The starting design is a 79-residue helical minibinder that lays its second and third helices against the target, a bacterial nucleotidyl transferase of the AbiEii/AbiGii toxin family.

Target sequence: MQIVPLGQLYVGKICAALNRQHPRDLFDVKYLLQHEGISEKIIPGFLYCLLGSERPIFELLKPNFFDQRKAMELQFNGMTLEPFTYEEYDQTRINLIDLIKSNLTKEDKEFLLQFENATPVWKTYDYVNYPSIRWKFQNLEILKKNNPAKHSQIYMSLKDYIND

Starting design: GNLLELVLKEFVKALKKYGSEKAKKKFLKKYKKVKKALAELAAYFYANYDDFTDEEYEEISEAKDKLIELIEEVERLLQ

Predicted complex (target, then binder):
């Protein structure tokens, strides 16, 4: 069983950017991608974020891009010193999603479906070692038992997205 | 939220204060009920992901992170 290498400094920043779309988080992600790029070392971090989020995986992969102009003004008061335009912000969040999607292997996508279905085959995906992932898996098992119609709806949304 | 976090913090305080095998067994039954209720609440939030604003969702996510930290500490103290 392989352990996901989470000693990388990017995972927390990417998780925040995916989950809340705050301009400061995307500024950090833009800097990160410019200097580190996307590599096989960062993909386990993407999977960790997708699995452990309070949002369904399909929603993270096809997010509603909220209008964040107000938040950008508040977070970047004095922006003339550090140019980060709303257009750059918007493009950064689009690019992040595209990079994740283009870097998920067929095996990664199959595992994501297994996990959302509460039937993961852990094999090379040793995320069971992380408390947040164990918590999420328990929650999915409860959802599947207590509200199978809603669970099925969420699962099918991911399946439709992945097969699209 | 805050109420459930406070309950877990009180479990941690009690386990640290009374740390004996007897104290651990005394709290185990109550802890299991609390953990189950919290997991059911988390499943409810997941099922209803589209009923929350981004700000509300952010609060839920932050509360979940704190909850997981407390659960890990309680379970570490319980062995």
């Amino acid at each position: 069983m392989q352990i996901v290498p989470l000693g990388q400094l990017y995972v927390g920043k990417i998780c925040a950017a995916l989950n809340r779309q705050h301009p400061r988080d995307l500024f950090d992600v833009k800097y990160l991608l410019q200097h580190e790029g996307i590599s096989e070392k960062i993909i386990p971090g993407f999977l960790y974020c997708l699995l452990g989020s309070e949002r369904p995986i399909f929603e993270l992969l096809k997010p509603n891009f909220f209008d964040q102009r107000k938040a950008m003004e508040l977070q970047f008061n004095g922006m003339t010193l550090e140019p980060f335009t709303y257009e750059e912000y918007d493009q950064t969040r689009i690019n992040l999603i595209d990079l994740i999607k283009s870097n998920l292997t067929k095996e990664d996508k199959e595992f994501l479906l297994q996990f959302e279905n509460a039937t993961p085959v852990w094999k090379t995906y040793d995320y069971v070692n992380y408390p947040s992932i164990r918590w999420k898996f328990q929650n999915l098992e409860i959802l599947k038992k207590n509200n199978p119609a809603k669970h099925s709806q969420i699962y099918m949304s991911l399946k439709d997205y992945i097969n699209d | 939220g805050n109420l459930l976090e406070l309950v877990l913090k009180e479990f941690v305080k009690a386990l640290k204060k009374y740390g004996s095998e007897k104290a651990k067994k005394k709290f185990l039954k109550k802890y299991k009920k609390v953990k189950k209720a919290l997991a059911e609440l988390a499943a409810y939030f997941y099922a209803n992901y589209d009923d929350f604003t981004d700000e509300e969702y952010e609060e839920i996510s932050e509360a979940k992170d704190k909850l997981i930290e407390l659960i890990e500490e309680v379970e570490r103290l319980l062995q």

Both helices gather around the target's Trp135. Next to that patch, binder Tyr46 reaches between the target's 54–56 loop and its Leu140 and Leu143, while helix 3 forms salt bridges with target Glu54, Arg55 and Arg134. All structures and binding effects here are model predictions, and experiments might show something different. Each trial edits the best design so far, called the reference.

### Trial 1

The edits are K25E, A43K and I68F. Binder Lys25 has no steady contact, Ala43 rests on target Asn139, Ile142 and Leu143, and Ile68 on target Pro131, Ser132 and Trp135. With these edits present, the binder's predicted hold loosens sharply. No reliable pose emerges, perhaps because larger side chains crowd positions 43 and 68.

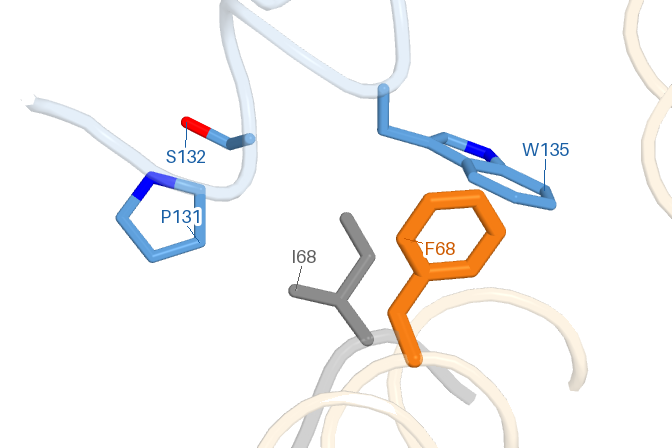
I68F laid onto the reference pose near Pro131, Ser132 and Trp135, with the old side chain gray, the new one orange and target residues blue. Only one of the repeated predictions is pictured each time, with dashes for its possible hydrogen bonds; some don't hold up in repeat predictions, and the text doesn't count them.

### Trial 2

Next come E40G, Y46M, A47M and E72L. Binder Glu40 touches target Ile142, Tyr46 hydrogen-bonds to target Glu116, Ala47's backbone bonds to target Lys150, and Glu72 pairs with target Arg134. Of the two designs, the reference is predicted to bind far better. The variant cannot be placed confidently, and losing the tyrosine's extensive packing is one plausible cause.

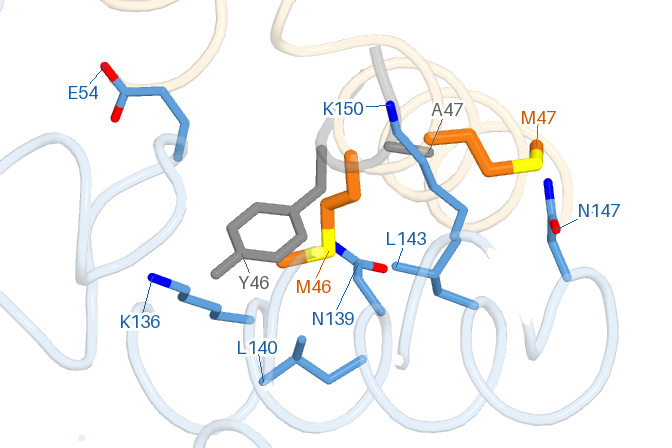
Y46M and A47M near target Lys136, Leu140, Leu143 and Lys150.

### Trial 3

Y46V, D54W and E58W replace the binder's pocket tyrosine and two acids, which contact target Arg55 and Phe66, and Arg20 and His22, respectively. The prediction is that they leave the binder binding less tightly. The tryptophans find packing, but the Arg55 salt bridge goes and valine only grazes the pocket, probably being too short to fill it.

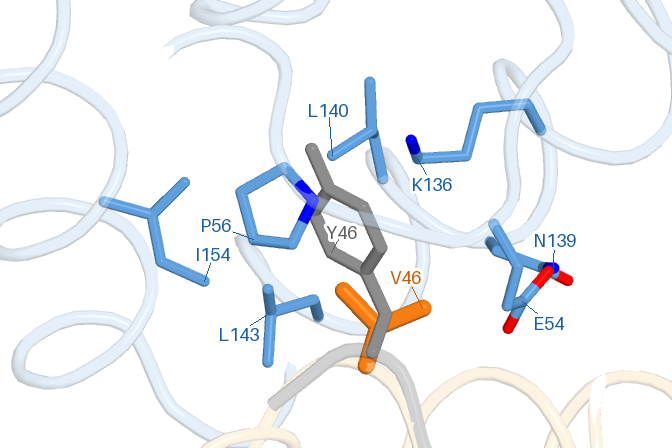
Y46V among target Glu54, Pro56, Leu143 and Ile154.

### Trial 4

This trial combines A42R, Y46W and Y57D. Besides the pocket tyrosine, it changes binder Ala42, against target Trp135, and Tyr57, which packs and hydrogen-bonds along target Glu54 and Arg55. When you put these in, predicted affinity falls steeply. There is no trustworthy pose, though crowding at 42 and an acid near target Glu54 are both suspects.

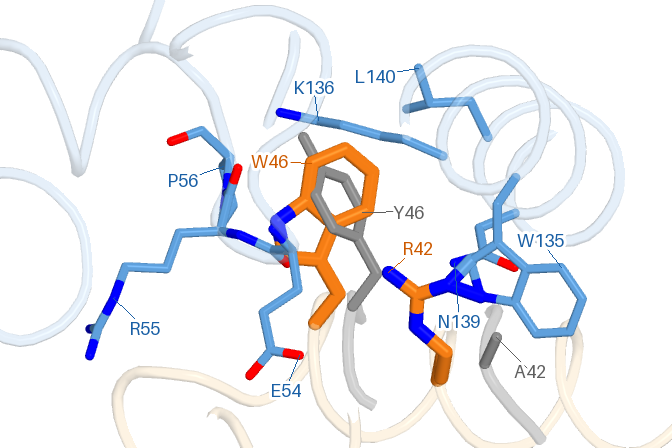
Y46W and A42R near target Glu54, Trp135, Lys136 and Leu140.

### Trial 5

A39L changes a binder alanine touching target Trp135 and Gln138, and Y57M changes the tyrosine lying along target Glu54 and Arg55. When both are applied, modelled binding strengthens, and the variant becomes the reference.

Leu39 extends to target Ile142, plausibly covering greasy surface that alanine cannot reach. Met57 keeps the loop packing without the hydrogen bonds, so those appear dispensable. Either edit could be responsible for the gain.

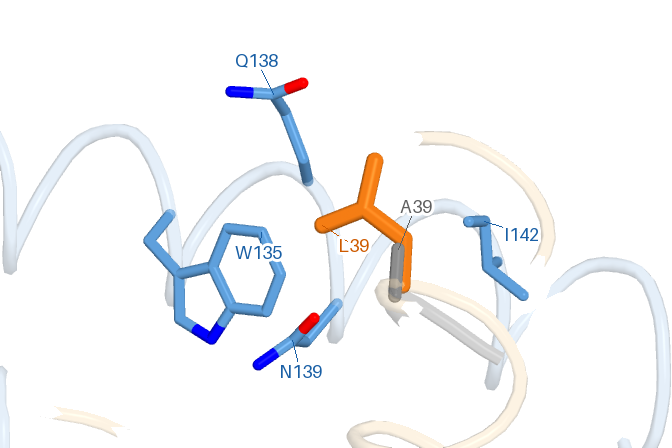
A39L beside target Trp135, Gln138, Asn139 and Ile142.

### Trial 6

L39N swaps out that new leucine, and A47Y replaces the alanine against target Lys150. Put simply, the pair is expected to make the binder stick much less tightly. Asn39 gains a hydrogen bond to target Gln138, and Tyr47 packs on target Leu143 instead of Lys150. A polar amide may be a poor substitute for leucine between nonpolar neighbors, though the bulk at 47 could also matter.

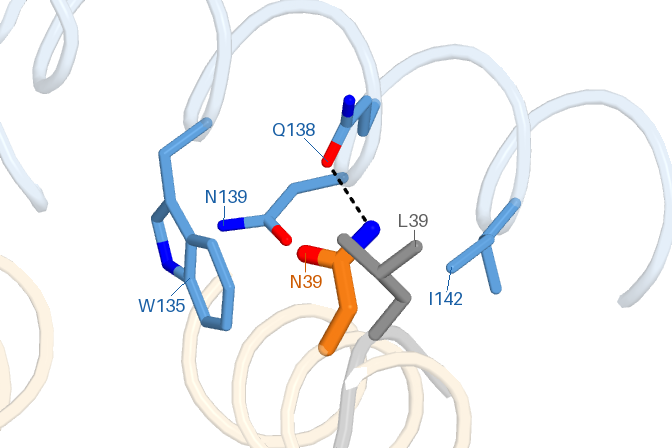
L39N beside target Trp135, Gln138 and Ile142.

### Trial 7

Among E5I, A23V, F45Y and I68V, only the last alters a steady contact, with target Pro131, Ser132 and Trp135. With all four present, the predicted hold tightens, and they are carried forward.

Val68 keeps the same partners. Binder Lys35 now hydrogen-bonds to target Gln138 and Leu39 reaches target Asn139, although Lys64 loses its salt bridge to target Glu54. The smaller valine may let the helices settle differently, but the other edits could contribute.

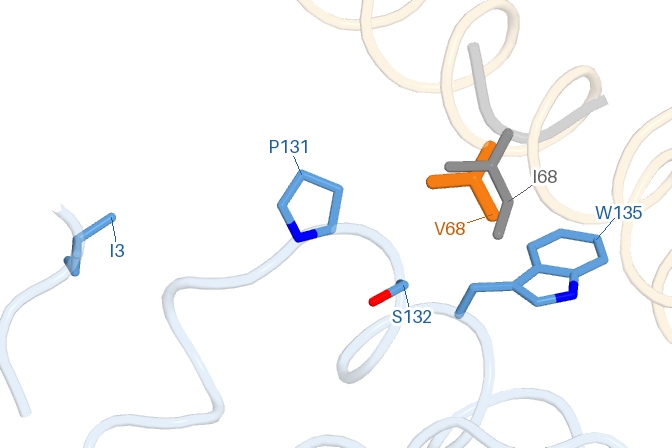
I68V against target Pro131, Ser132 and Trp135.

### Trial 8

Here the edits are L38F, A42I, Y49R and D54T. Binder Leu38 and Ala42 touch target Trp135, Tyr49 covers target Pro56, Phe58, Glu59 and Ile154, and Asp54 pairs with target Arg55. Between reference and variant, the predictions strongly favor the reference.

Arg49 finds target Glu59 but gives up the ring's packing and brings positive charge near Arg55, just as Thr54 drops that salt bridge. Ile42 also loses Trp135. Poorer packing and repulsion may both contribute.

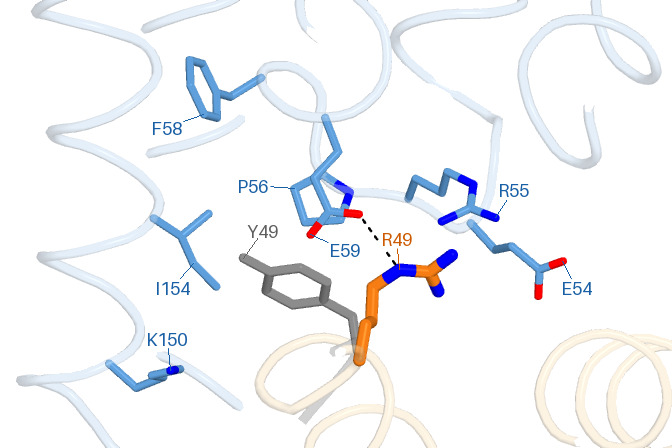
Y49R near target Arg55, Pro56, Phe58 and Glu59.

### Trial 9

K26F, F27Y and A63E all change binder residues with no steady target contact. They probably leave the binder binding more tightly, according to the prediction, and this becomes the reference. The new residues make no steady contact either, so the interface does not explain the gain. An effect on the binder's own fold is possible.

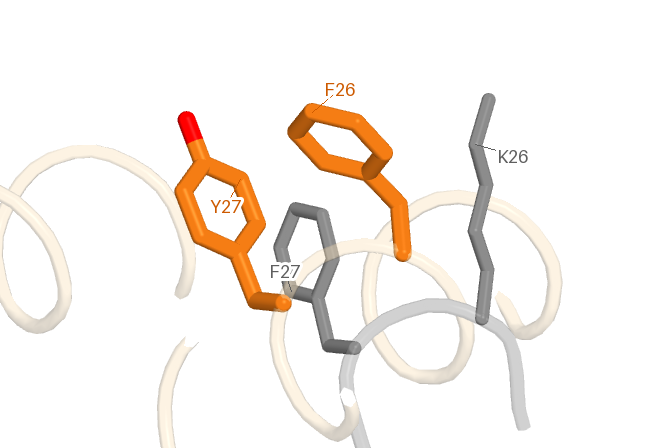
K26F and F27Y, with no target residue close enough to draw.

### Trial 10

The edits are E21P, L39A and V68F. Binder Glu21 is off the interface, while Leu39 and Val68 both touch target Trp135. When you make these changes, computed affinity drops a long way. Ala39 no longer reaches target Asn139 or Ile142, and Phe68 finds no new partners for its bulk. This fits a preference for leucine at 39 and something compact at 68, without separating them.

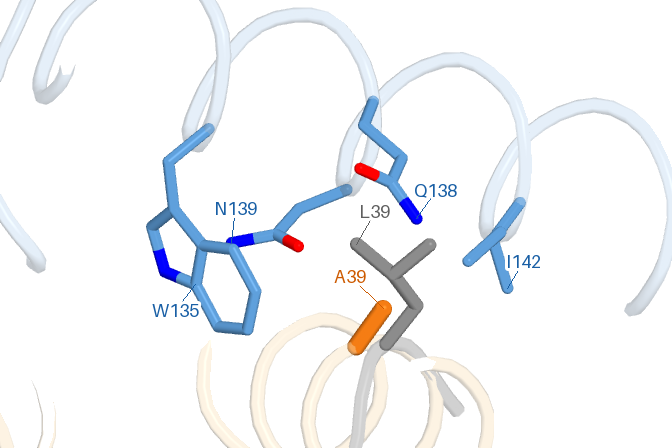
L39A near target Trp135, Gln138, Asn139 and Ile142.

### Trial 11

S20N changes a binder loop residue outside the interface, L39A shortens the leucine again, and A43K replaces the alanine against target Asn139, Ile142 and Leu143. Once these are applied, predicted binding weakens greatly. No dependable pose results, as in the earlier trial with Lys43, suggesting that a long, charged chain fits poorly there.

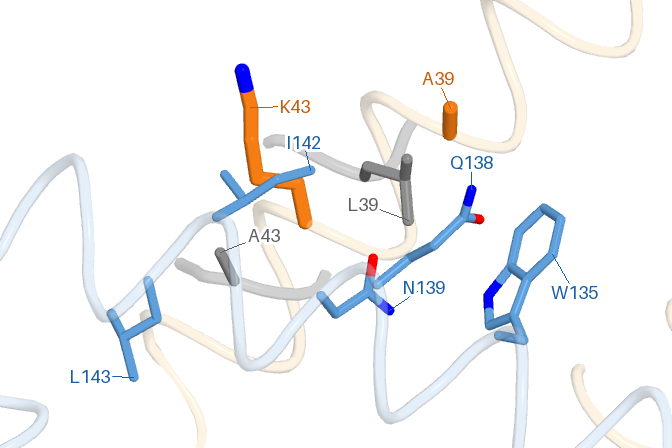
L39A and A43K near target Trp135, Asn139, Ile142 and Leu143.

### Trial 12

L38I, L39F and A42L rework three binder residues on target Trp135, while Y49L replaces the ring over target Pro56 and Phe58. In short, the modelled binder sticks far less tightly. It has no convincing pose even though every replacement is hydrophobic, which suggests that shape matters as well as greasiness.

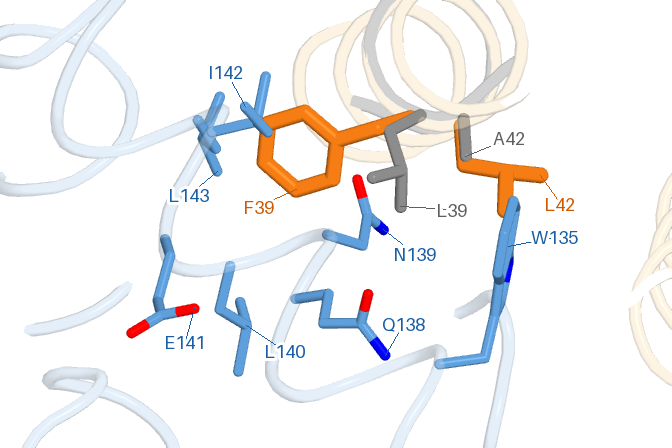
L39F and A42L laid onto the reference pose near target Trp135, Asn139 and Ile142.

### Trial 13

Y46W comes with D50E and S61A, at binder positions that only brush target Lys150 and Glu54, respectively. With these in place, the predicted grip loosens markedly.

Glu50 gains a salt bridge to Lys150. Trp46, however, loses the tyrosine's hydrogen bond to target Glu116 and its contacts with Arg55 and Ile154, and binder Lys35 and Leu38 leave target Trp135. The wider ring may unseat the helix.

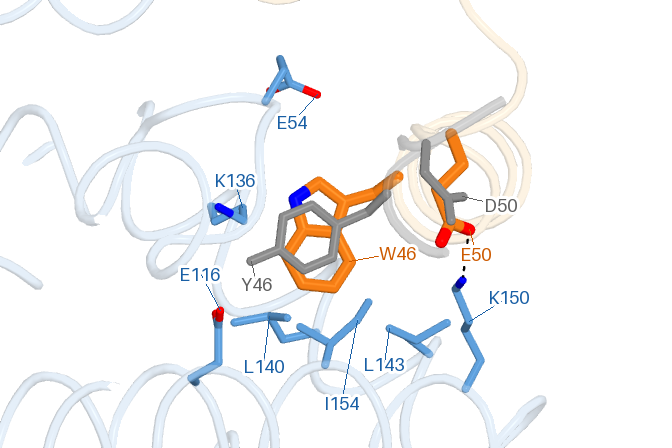
Y46W and D50E near target Glu116, Leu140, Leu143 and Lys150.

### Trial 14

L38F enlarges a binder contact with target Trp135, and A43E puts an acid where alanine meets target Ile142 and Leu143. Of the two designs, the reference is by far the better predicted binder. Glu43 adds a hydrogen bond to target Asn146, but binder Leu39 loses target Gln138 and Asn139. The extra bulk may displace helix 2, costing more than the new bond returns.

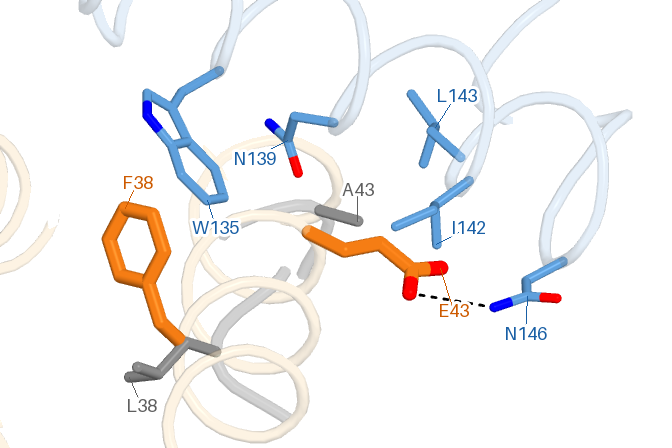
A43E and L38F near target Trp135, Ile142, Leu143 and Asn146.

### Trial 15

The edits are L39M, E40D and A42R. Binder Leu39 and Ala42 share target Trp135 and Asn139, while Glu40 skims target Ile142 and Asn146. The likely result, as computed, is much weaker binding. Arg42 forms a salt bridge with target Glu54 but abandons the alanine's packing, and the backbone bonds from binder Ala43 and Ala47 disappear. Arginine probably needs more room than this close approach allows.

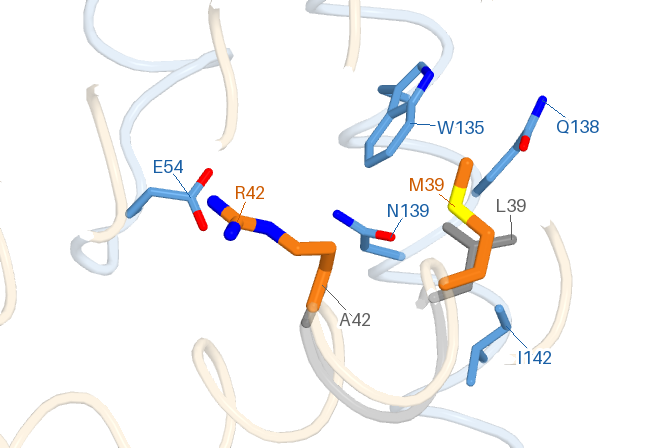
L39M and A42R near target Glu54, Trp135 and Asn139.

### Trial 16

L38Y, Y49M and E72Q alter binder residues that contact target Trp135, the Pro56 and Phe58 patch, and Arg134, respectively. When you introduce them, predicted affinity falls heavily. With no reliable pose the cause is uncertain, but the variant gives up both a flat packing surface and a charge pair.

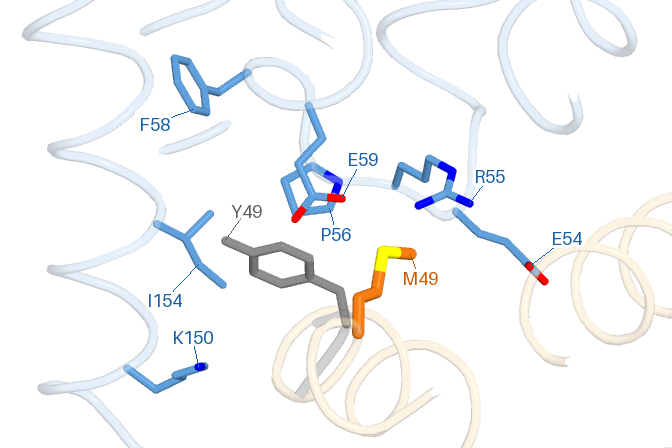
Y49M near target Pro56, Phe58, Glu59 and Ile154.

### Trial 17

L39W, E40A, Y46G and A47L run along helix 2, whose residues here touch target Trp135, Ile142, the tyrosine pocket and Lys150. When they are applied, binding is expected to weaken drastically. No confident placement is found. Glycine would empty the pocket and may destabilize the helix, while the larger residues at 39 and 47 may crowd it.

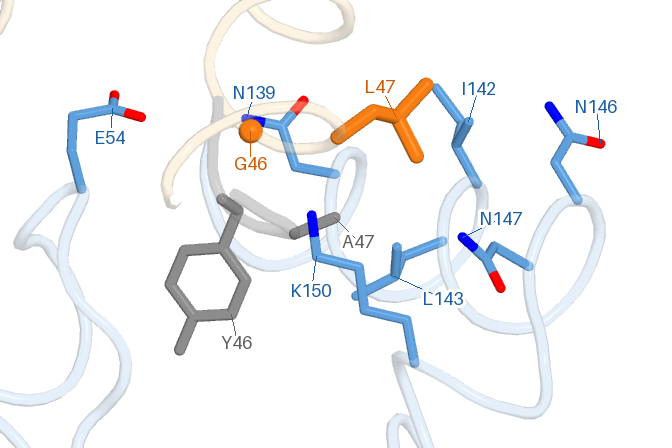
Y46G and A47L near target Glu54, Leu143 and Lys150.

### Trial 18

Y46L replaces the pocket tyrosine and I71L a binder contact with target Trp135, while D54R and E72Q remove the acids paired with target Arg55 and Arg134. Put simply, the binder is predicted to stick less tightly. Leu71 still meets Trp135, but both salt bridges go. Leu46 retains target Pro56, Lys136, Leu140 and Leu143 without reaching Glu116 or Ile154, so it seems only a partial substitute.

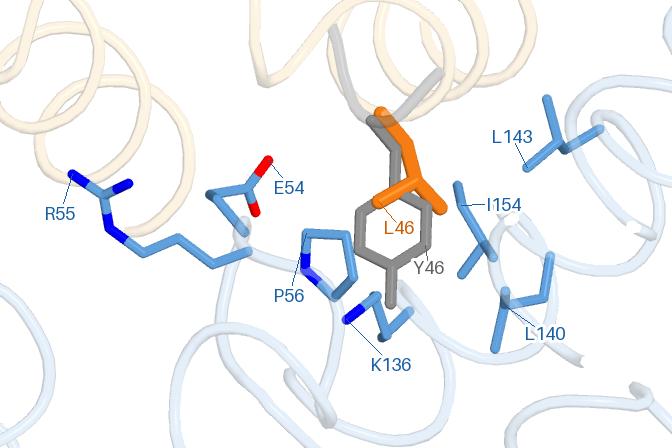
Y46L among target Pro56, Lys136, Leu140 and Leu143.

### What the predictions favor

The best design is the one from trial 9, carrying E5I, A23V, K26F, F27Y, A39L, F45Y, Y57M, A63E and I68V. It has a confidently modelled interface and is predicted to bind far better than the start.

Final design: GNLLILVLKEFVKALKKYGSEKVKKFYLKKYKKVKKALLELAAYYYANYDDFTDEEMEEISEEKDKLVELIEEVERLLQ

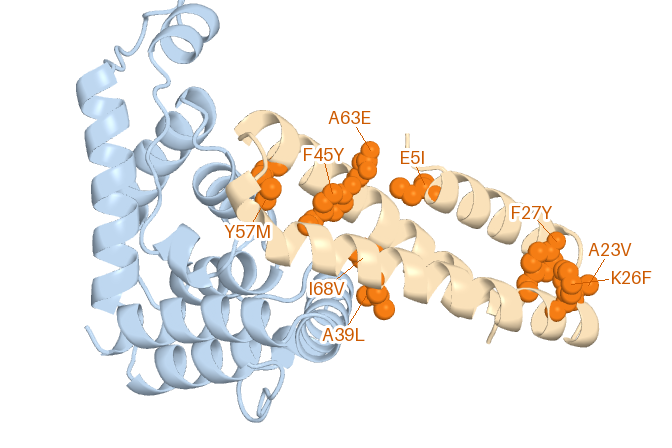
The final complex, with the target pale blue, the binder pale orange and side chains that differ from the start as orange spheres.

Every trial changes several residues, so preferences at individual positions are inferences. The predictions favor a fitted, mostly nonpolar cradle for target Trp135, built from binder Leu38, Leu39, Ala42, Leu67, Val68 and Ile71, flanked by Lys35 and Lys64. Leucine at 39 also reaches target Ile142, and methionine serves at 57 along the target loop.

They also favor tyrosine at binder positions 46 and 49. The first fills the pocket and hydrogen-bonds to target Glu116, and the second covers target Pro56 and Phe58. Every variant replacing either fares worse. Around the rim, the best design keeps acids at 54, 58 and 72, facing target Arg55, Arg20 and Arg134.

Keep alanine at binder positions 42, 43 and 47, where helix 2 runs close to the target. Avoid aromatic bulk at 38, 39 and 68, positive charge near target Arg55, and new polar contacts that come at the expense of existing packing.